The target is a STAS/SEC14 domain-containing protein from Christiangramia.

Target sequence: MLFLCSNIDFHVAIHPNSVLNIIPSKDVLQKHQLDFGDFIFLENTIVAELNEGITFGWELAKQVIALAEKVYGKDLHVNYISNRMYDYSVVAQDWLKFFNQNRKFRSFCIVTHGWTGTTNIKIERLFYKEGEIKHFTDLKEALAFTGNLPAQ

Starting minibinder sequence: MSEEQKRRIDETLERLAETLKKIMEQSEGYELPIKLLSVLNDLVESLSGSGDPDEALKDAEEVQKNTSENPDLVDKFVKDFRELAEIIKE

Backbone model:
């Protein structure tokens, strides 16, 4: 449930940097509020907005993959945007487990909102071998890159 | 944190990542690289106030002590790791 203004109708806090402040609700296919973060499914793109202090690895990723396969098919030929509104850790070696099942994102984008968020990118690039990690500091640029906003 | 401290952290992380890449290329399997990555993740988490750089360094030194594989590269990794831990504590 998504709200923007009324305190009676506001059941979910919306972070200022969330994709929900940019993409209208009619373009959101599904929104999954898991205990470690929110995953917003668009037509051809998953936007991940994980909670502060989470360690995101294969065991958590499997839950998201199961949900995504129902929407996009088992090969998951979609764009992925990691919108890092909060600081959290990624188990970078678990990219090996993801690729080991013949999966490849159409693109993999990371959006950072401060310097601390950039430190994990260097480590993830060591294990992300099936393409280039695309880095942005503005969510709108990542959305445009993945075809979810007009190009500028 | 100062812009100079951030720059020093970024540069040291680049060296650590490059050395770890070389270890991955020269190691038999992924056991040693994964152990080194695990301690590096712990050190990087301390930038967000979660964890202890000194404990992460102790763990990295334990990995160093318990392997004979790629000793020059592991020694360089731990030296740079120690440097990063000190920068984080400043």
């Amino acid at each position: 449930m998504l709200f923007l203004c009324s305190n009676i109708d506001f059941h979910v806090a919306i972070h200022p940097n969330s994709v929900l402040n940019i993409i209208p609700s009619k373009d959101v296919l599904q929104k999954h509020q898991l205990d470690f973060g929110d995953f917003i499914f668009l037509e051809n793109t998953i936007v991940a907005e994980l909670n502060e202090g989470i360690t995101f690895g294969w065991e958590l990723a499997k839950q998201v993959i199961a949900l995504a396969e129902k929407v996009y098919g088992k090969d998951l030929h979609v764009n992925y945007i990691s919108n890092r509104m909060y600081d959290y850790s990624v188990v970078a070696q678990d990219w090996l487990k993801f690729f080991n099942q013949n999966r490849k994102f159409r693109s993999f984008c990371i959006v950072t909102h401060g310097w601390t968020g950039t430190t994990n990118i260097k480590i993830e690039r060591l294990f992300y071998k099936e393409g280039e990690i695309k880095h942005f500091t503005d969510l709108k640029e990542a959305l445009a890159f993945t075809g979810n906003l007009p190009a500028q | 944190m100062s812009e100079e401290q951030k720059r020093r952290i970024d540069e040291t992380l680049e060296r650590l990542a490059e050395t770890l890449k070389k270890i991955m290329e020269q190691s038999e399997g992924y056991e040693l690289p994964i152990k080194l990555l695990s301690v590096l993740n712990d050190l990087v988490e301390s930038l967000s106030g979660s964890g202890d750089p000194d404990e992460a360094l102790k763990d990295a030194e334990e990995v160093q002590k318990n392997t004979s594989e790629n000793p020059d590269l592991v020694d360089k990794f731990v030296k740079d790791f120690r440097e990063l831990a000190e920068i984080i504590k400043e």

All structures and binding changes described here are computed predictions, not laboratory measurements.

## Round 1: positions 37 and 45

For the binder replacements L37->A and E45->L, the predicted binding outlook is strongly positive. Both lie in helix 2. A37 keeps leucine's contacts with target Q93 and F127 but no longer reaches I123, while L45 rests against target S89 where glutamate made a hydrogen bond. Binder N41 gains a hydrogen bond to target Q93, and binder V44 meets target T119, suggesting that the helix seats more closely. This variant becomes the working design.

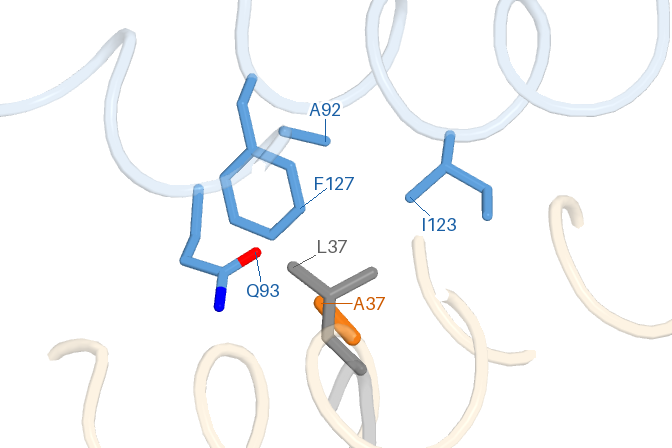
L37->A beside target Q93, I123 and F127, with the old side chain gray, the new one orange and target residues blue. These views use one predicted model apiece and draw its polar contacts as dashes; some don't hold up in repeat predictions, and the text doesn't count them.

## Round 2: positions 6 and 41

Owing to K6->Y and N41->W, the modelled complex weakens greatly. In helix 1, Y6 lies against target W115 as lysine did. W41 gives up the hydrogen bond to target Q93 and spreads across S89, V90, N120, I123 and E124. Binder D10 loses target W115 and binder V44 loses target T119, so the added bulk may displace neighbouring parts of the interface. Neither replacement is kept.

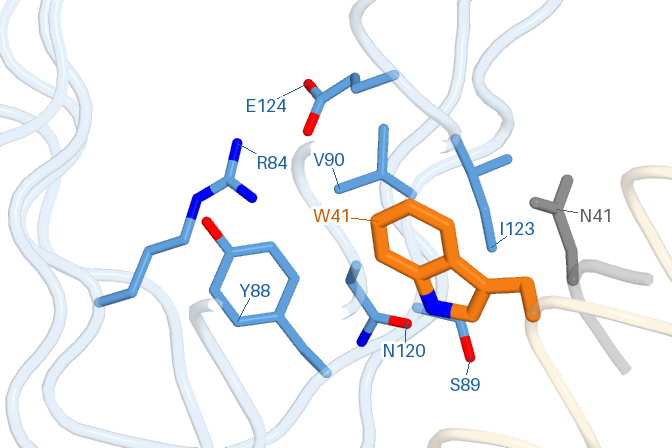
N41->W among target S89, V90, N120, I123 and E124.

## Round 3: positions 10 and 37

At first pass, D10->G with A37->L seems to hurt predicted binding severely. The model cannot place this binder reliably, so its contacts are unknown. Glycine removes the side chain that hydrogen-bonds to target W115 and tends to loosen helices, while leucine restores bulk near target F127. Either could contribute, and the working design stands.

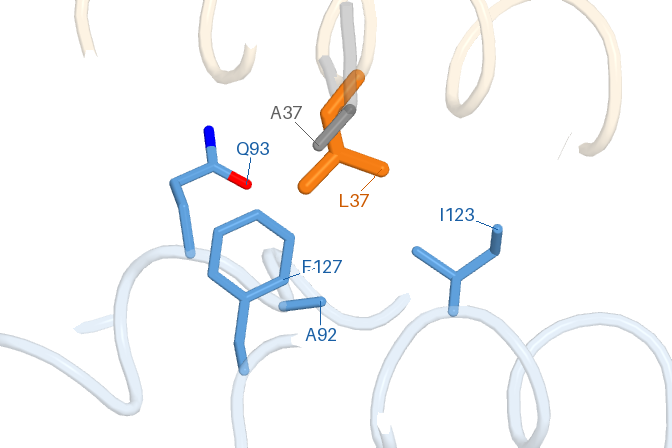
A37->L with target A92, Q93, I123 and F127.

## Round 4: positions 37 and 44

Against the working design, A37->L with V44->I is predicted to be far worse. L37 meets target A92, I123 and F127 but leaves Q93, and I44 only grazes target T119, where valine sat firmly. The bond from binder N41 to target Q93 also disappears, as does the contact of binder L47 with T119. The larger side chains plausibly prop helix 2 away from the target, and both are dropped.

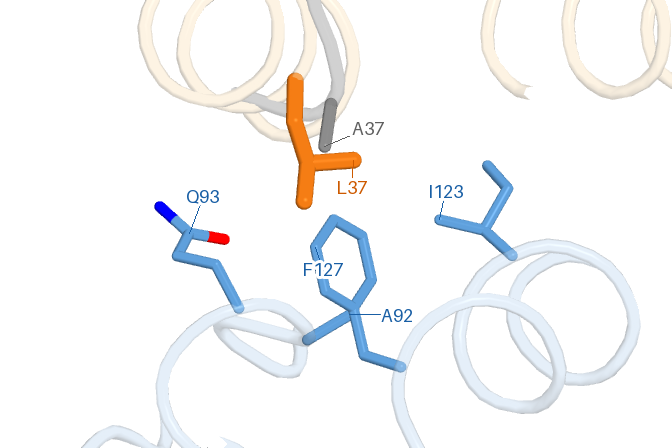
A37->L near target A92, Q93, I123 and F127.

## Round 5: positions 1 and 9

The computed outlook for M1->E with I9->L is negative. At the binder's N terminus, methionine lies against target W115, whereas glutamate hardly reaches it. In helix 1, L9 retains isoleucine's contact with the same ring. A carboxylate is probably a poor cover for an indole, although the altered branching at position 9 may also matter. The pair is set aside.

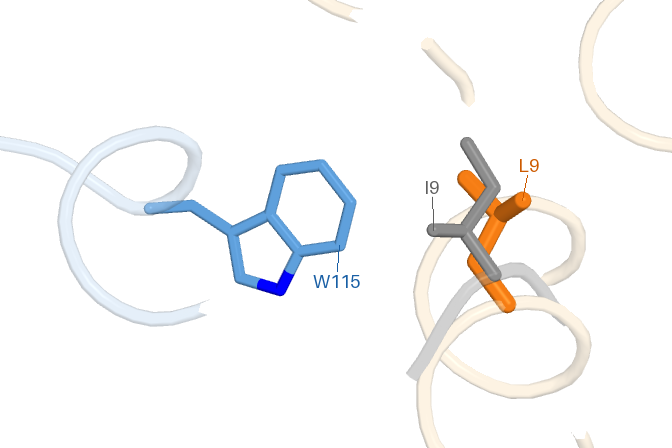
I9->L beside target W115.

## Round 6: positions 38 and 41

With S38->D and N41->Q, the modelled complex holds about as well as before. Position 38, in helix 2, only brushes target Q93 with either side chain. Q41 preserves the hydrogen bond to Q93, adds one to the backbone of target A92 and touches I123. The longer amide appears to fit, but the extra contacts bring no evident gain, and the working design is unchanged.

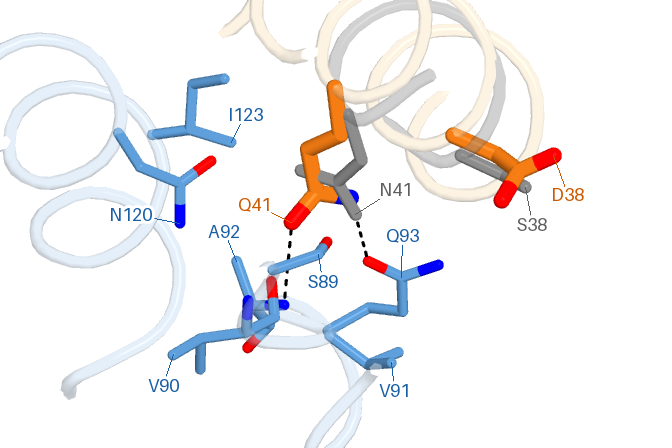
N41->Q and S38->D with target A92, Q93 and I123.

## Round 7: positions 14 and 50

On a first reading, E14->D with S50->M seems to help predicted binding. In helix 1, the shorter acid turns a simple contact with target K122 into a salt bridge. In the loop after helix 2, methionine reaches target G53, where serine had no lasting partner. Binder S48 also regains a hydrogen bond to target D87. Charge pairing and added nonpolar coverage may both contribute, and both replacements enter the working design.

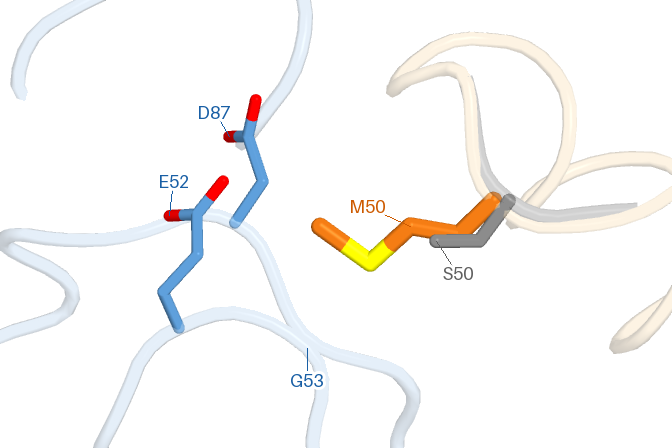
S50->M near target E52, G53 and D87.

## Round 8: positions 37 and 41

Relative to the working design, A37->R with N41->Q is computed to be far worse. Arginine bonds to the backbone of target V90 and touches I123 and F127, but leaves Q93. Q41 lies against target S89 without asparagine's bond to Q93, and binder K21, L45 and L47 each lose a contact. Since glutamine is tolerated in round 6, the long, charged arginine is the likelier cause. Both are discarded.

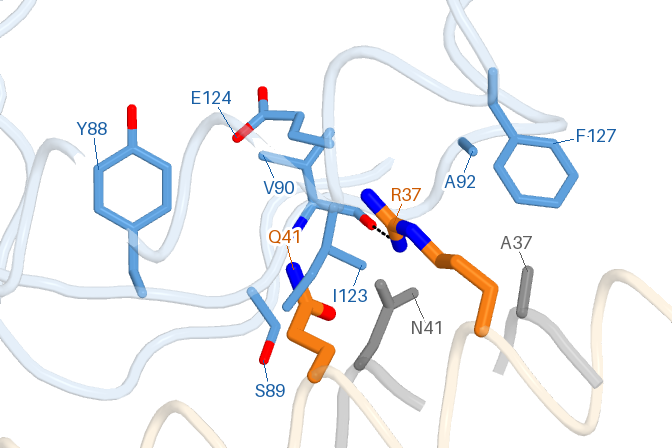
N41->Q and A37->R with target S89, V90, I123 and F127.

## Round 9: positions 1 and 17

For M1->Q with A17->T, the predicted outlook is neutral. Uncharged glutamine maintains methionine's contact with target W115. In helix 1, threonine settles against target K122, I123 and L126, a surface that alanine only skims. There seems to be room here for a slightly larger residue, with no clear reward for filling it. Neither replacement is carried forward.

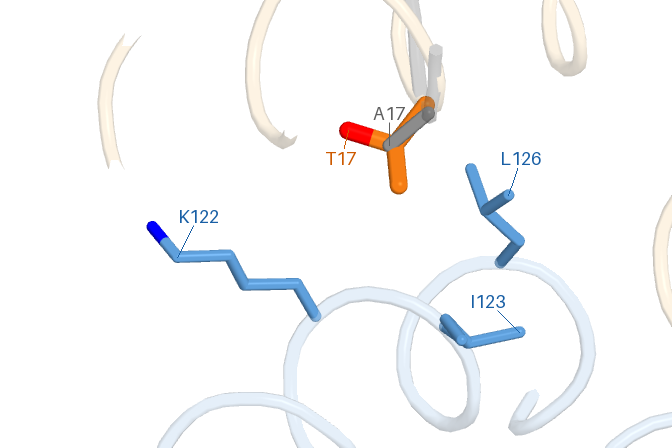
A17->T facing target K122, I123 and L126.

## Round 10: positions 10 and 40

As a result of D10->E and L40->V, the complex is expected to weaken. E10 still touches and hydrogen-bonds to target W115, and V40, in helix 2, still meets target I123, so the contacts do not explain the loss. Valine's shorter reach and lower helix propensity are possible factors. The working design keeps D10 and L40.

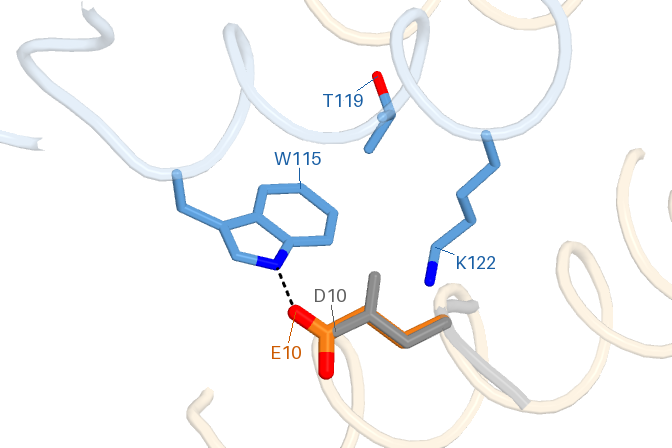
D10->E beside target W115, T119 and K122.

## Round 11: positions 37 and 50

At first sight, A37->Y with M50->R seems to hurt modelled binding badly. Tyrosine bonds to the backbone of target V90 and meets A92, I123 and F127, but target Q93 loses both this position's contact and its bond to binder N41. R50 stays against target G53 and adds a salt bridge to E52. Crowding at position 37 probably outweighs the new polar bonds, and the pair is not retained.

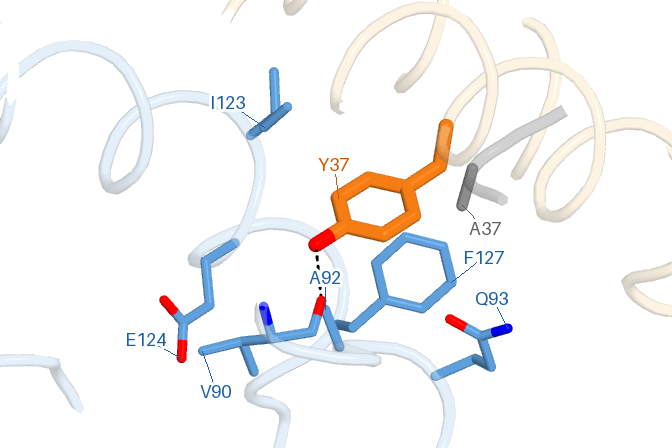
A37->Y among target V90, A92, Q93, I123 and F127.

## Round 12: positions 6 and 40

Compared with the working design, K6->E with L40->F is predicted to be worse. The two positions keep their respective target partners, W115 and I123. However, binder D10 leaves W115 for a salt bridge with target K122, and binder L47 also loses W115. The new acid may repel D10, one helical turn away, or the phenyl ring may shift the helices. Neither is adopted.

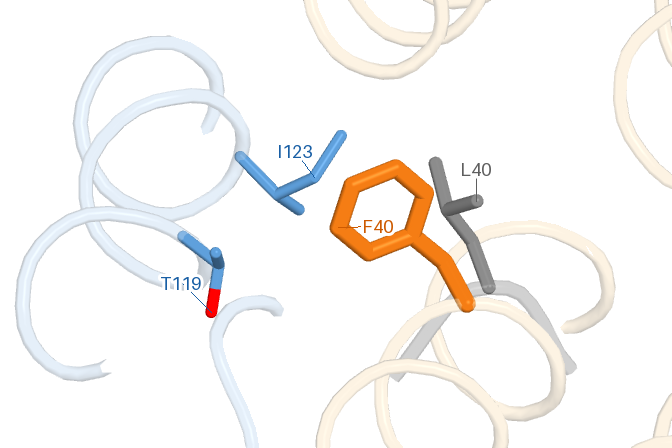
L40->F beside target T119 and I123.

## Round 13: positions 41 and 47

The modelled outlook for N41->Q with L47->I is neutral. Glutamine again keeps the bond to target Q93 and adds one to the A92 backbone, while touching V91 and I123. Near the end of helix 2, isoleucine meets target W115 and T119 just as leucine does. Both replacements conserve the local chemistry, which may explain the tolerance. The working design stays as it is.

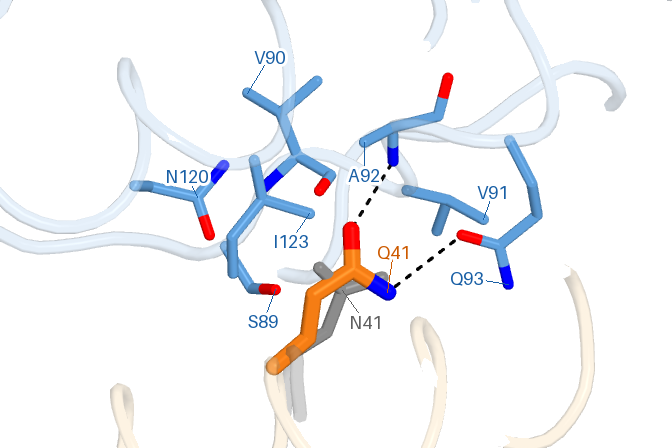
N41->Q with target V91, A92, Q93 and I123.

## Round 14: positions 13 and 40

Owing to L13->Y and L40->M, the predicted complex weakens. In helix 1, Y13 adds target I123 to leucine's contacts with T119 and K122, while M40 remains on I123. Binder V44 loses target T119, which hints at crowding along this target helix, although the two effects cannot be separated. Both leucines stay.

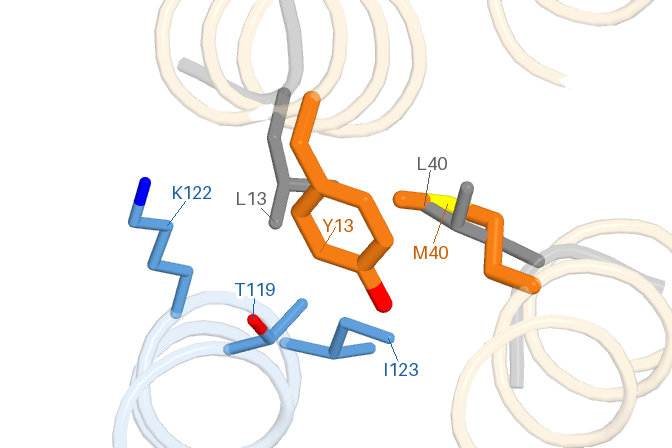
L13->Y and L40->M facing target T119, K122 and I123.

## Round 15: positions 45 and 48

On first inspection, L45->A with S48->F seems to help computed binding. At the end of helix 2, phenylalanine gives up serine's hydrogen bond to target D87 but lies against D87, Y88 and T116. A45 withdraws from target Y88 and only grazes S89, and binder M50 now reaches both. The aromatic ring may bury more surface while alanine makes room around it. Both replacements join the working design.

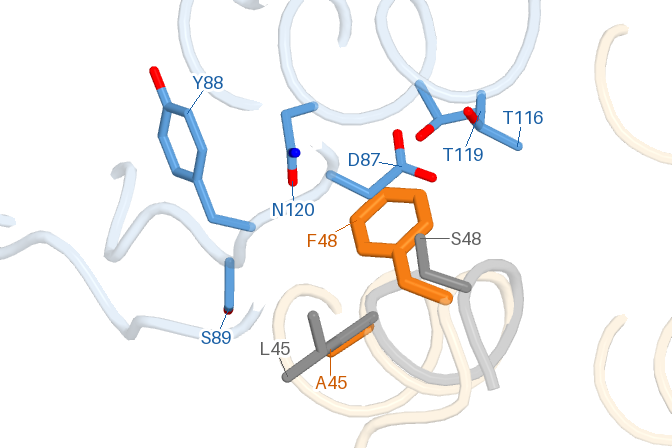
S48->F and L45->A with target D87, Y88, S89 and T116.

## Round 16: positions 21 and 41

Set against the working design, K21->L with N41->W is predicted to be far worse. In helix 1, L21 keeps lysine's contact with target L126. W41 exchanges hydrogen bonds to target Q93 and the V90 backbone for contacts with T55, S89 and V91, and binder M50 loses target Y88. As in round 2, a bulky ring appears to be a poor substitute for the amide. The pair is rejected.

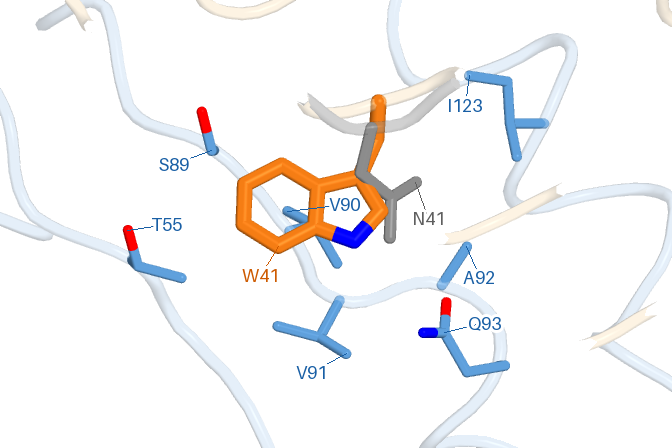
N41->W near target T55, S89, V90, V91 and Q93.

## Round 17: positions 6 and 38

For K6->R with S38->N, the predicted binding outlook is neutral. Arginine, long and positive like lysine, lies against target W115 as before, and N38 has the same marginal contact with target Q93 as serine. Little changes at the interface, and neither replacement is taken up.

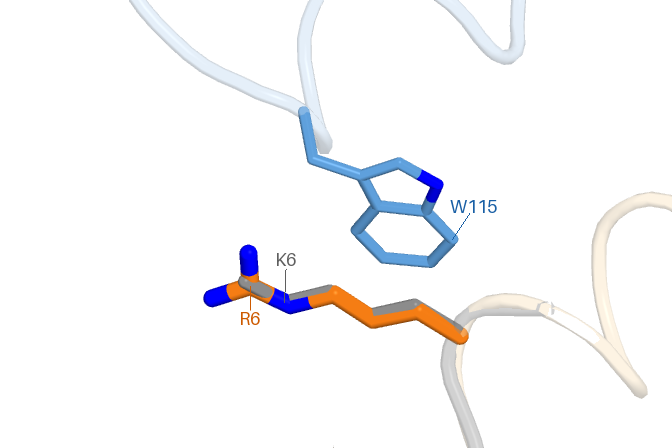
K6->R beside target W115.

## What the predictions favor

The best design of the series is that of round 15, predicted to bind far better than the start and with a confidently modelled interface. It carries E14->D, L37->A, E45->A, S48->F and S50->M.

Final sequence: MSEEQKRRIDETLDRLAETLKKIMEQSEGYELPIKLASVLNDLVASLFGMGDPDEALKDAEEVQKNTSENPDLVDKFVKDFRELAEIIKE

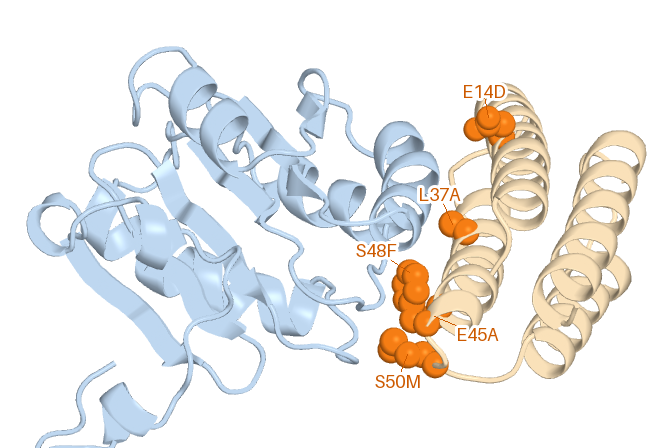
The whole final complex, with the target pale blue, the binder pale orange and side chains that differ from the start as orange spheres.

Because the replacements come in pairs, single-position preferences are inferences. The clearest are in binder helix 2: a small alanine at 37, facing target Q93 and F127, and an amide at 41, asparagine or glutamine, that hydrogen-bonds to Q93. Along the target helix, the predictions favor medium-sized aliphatic residues, with binder L13, L40, V44 and L47 covering target T119 and I123. Binder L20, M24, Y30 and I34, never varied, extend the interface over target L126, F127 and L96.

Around target W115, the favored binder has an uncharged residue at 1, isoleucine at 9, a long positive side chain at 6 and aspartate at 10, with another aspartate at 14 pairing with target K122. Against the target loops bearing G53 and Y88, it offers phenylalanine at 48 and methionine at 50, alongside alanine at 45.

The predictions most disfavor variants with leucine, arginine or tyrosine at binder position 37 or tryptophan at 41, and less severely those that replace L40. Many of these add contacts locally while losing others elsewhere, so extra bulk appears best placed at the rim of this interface, with the centre left compact.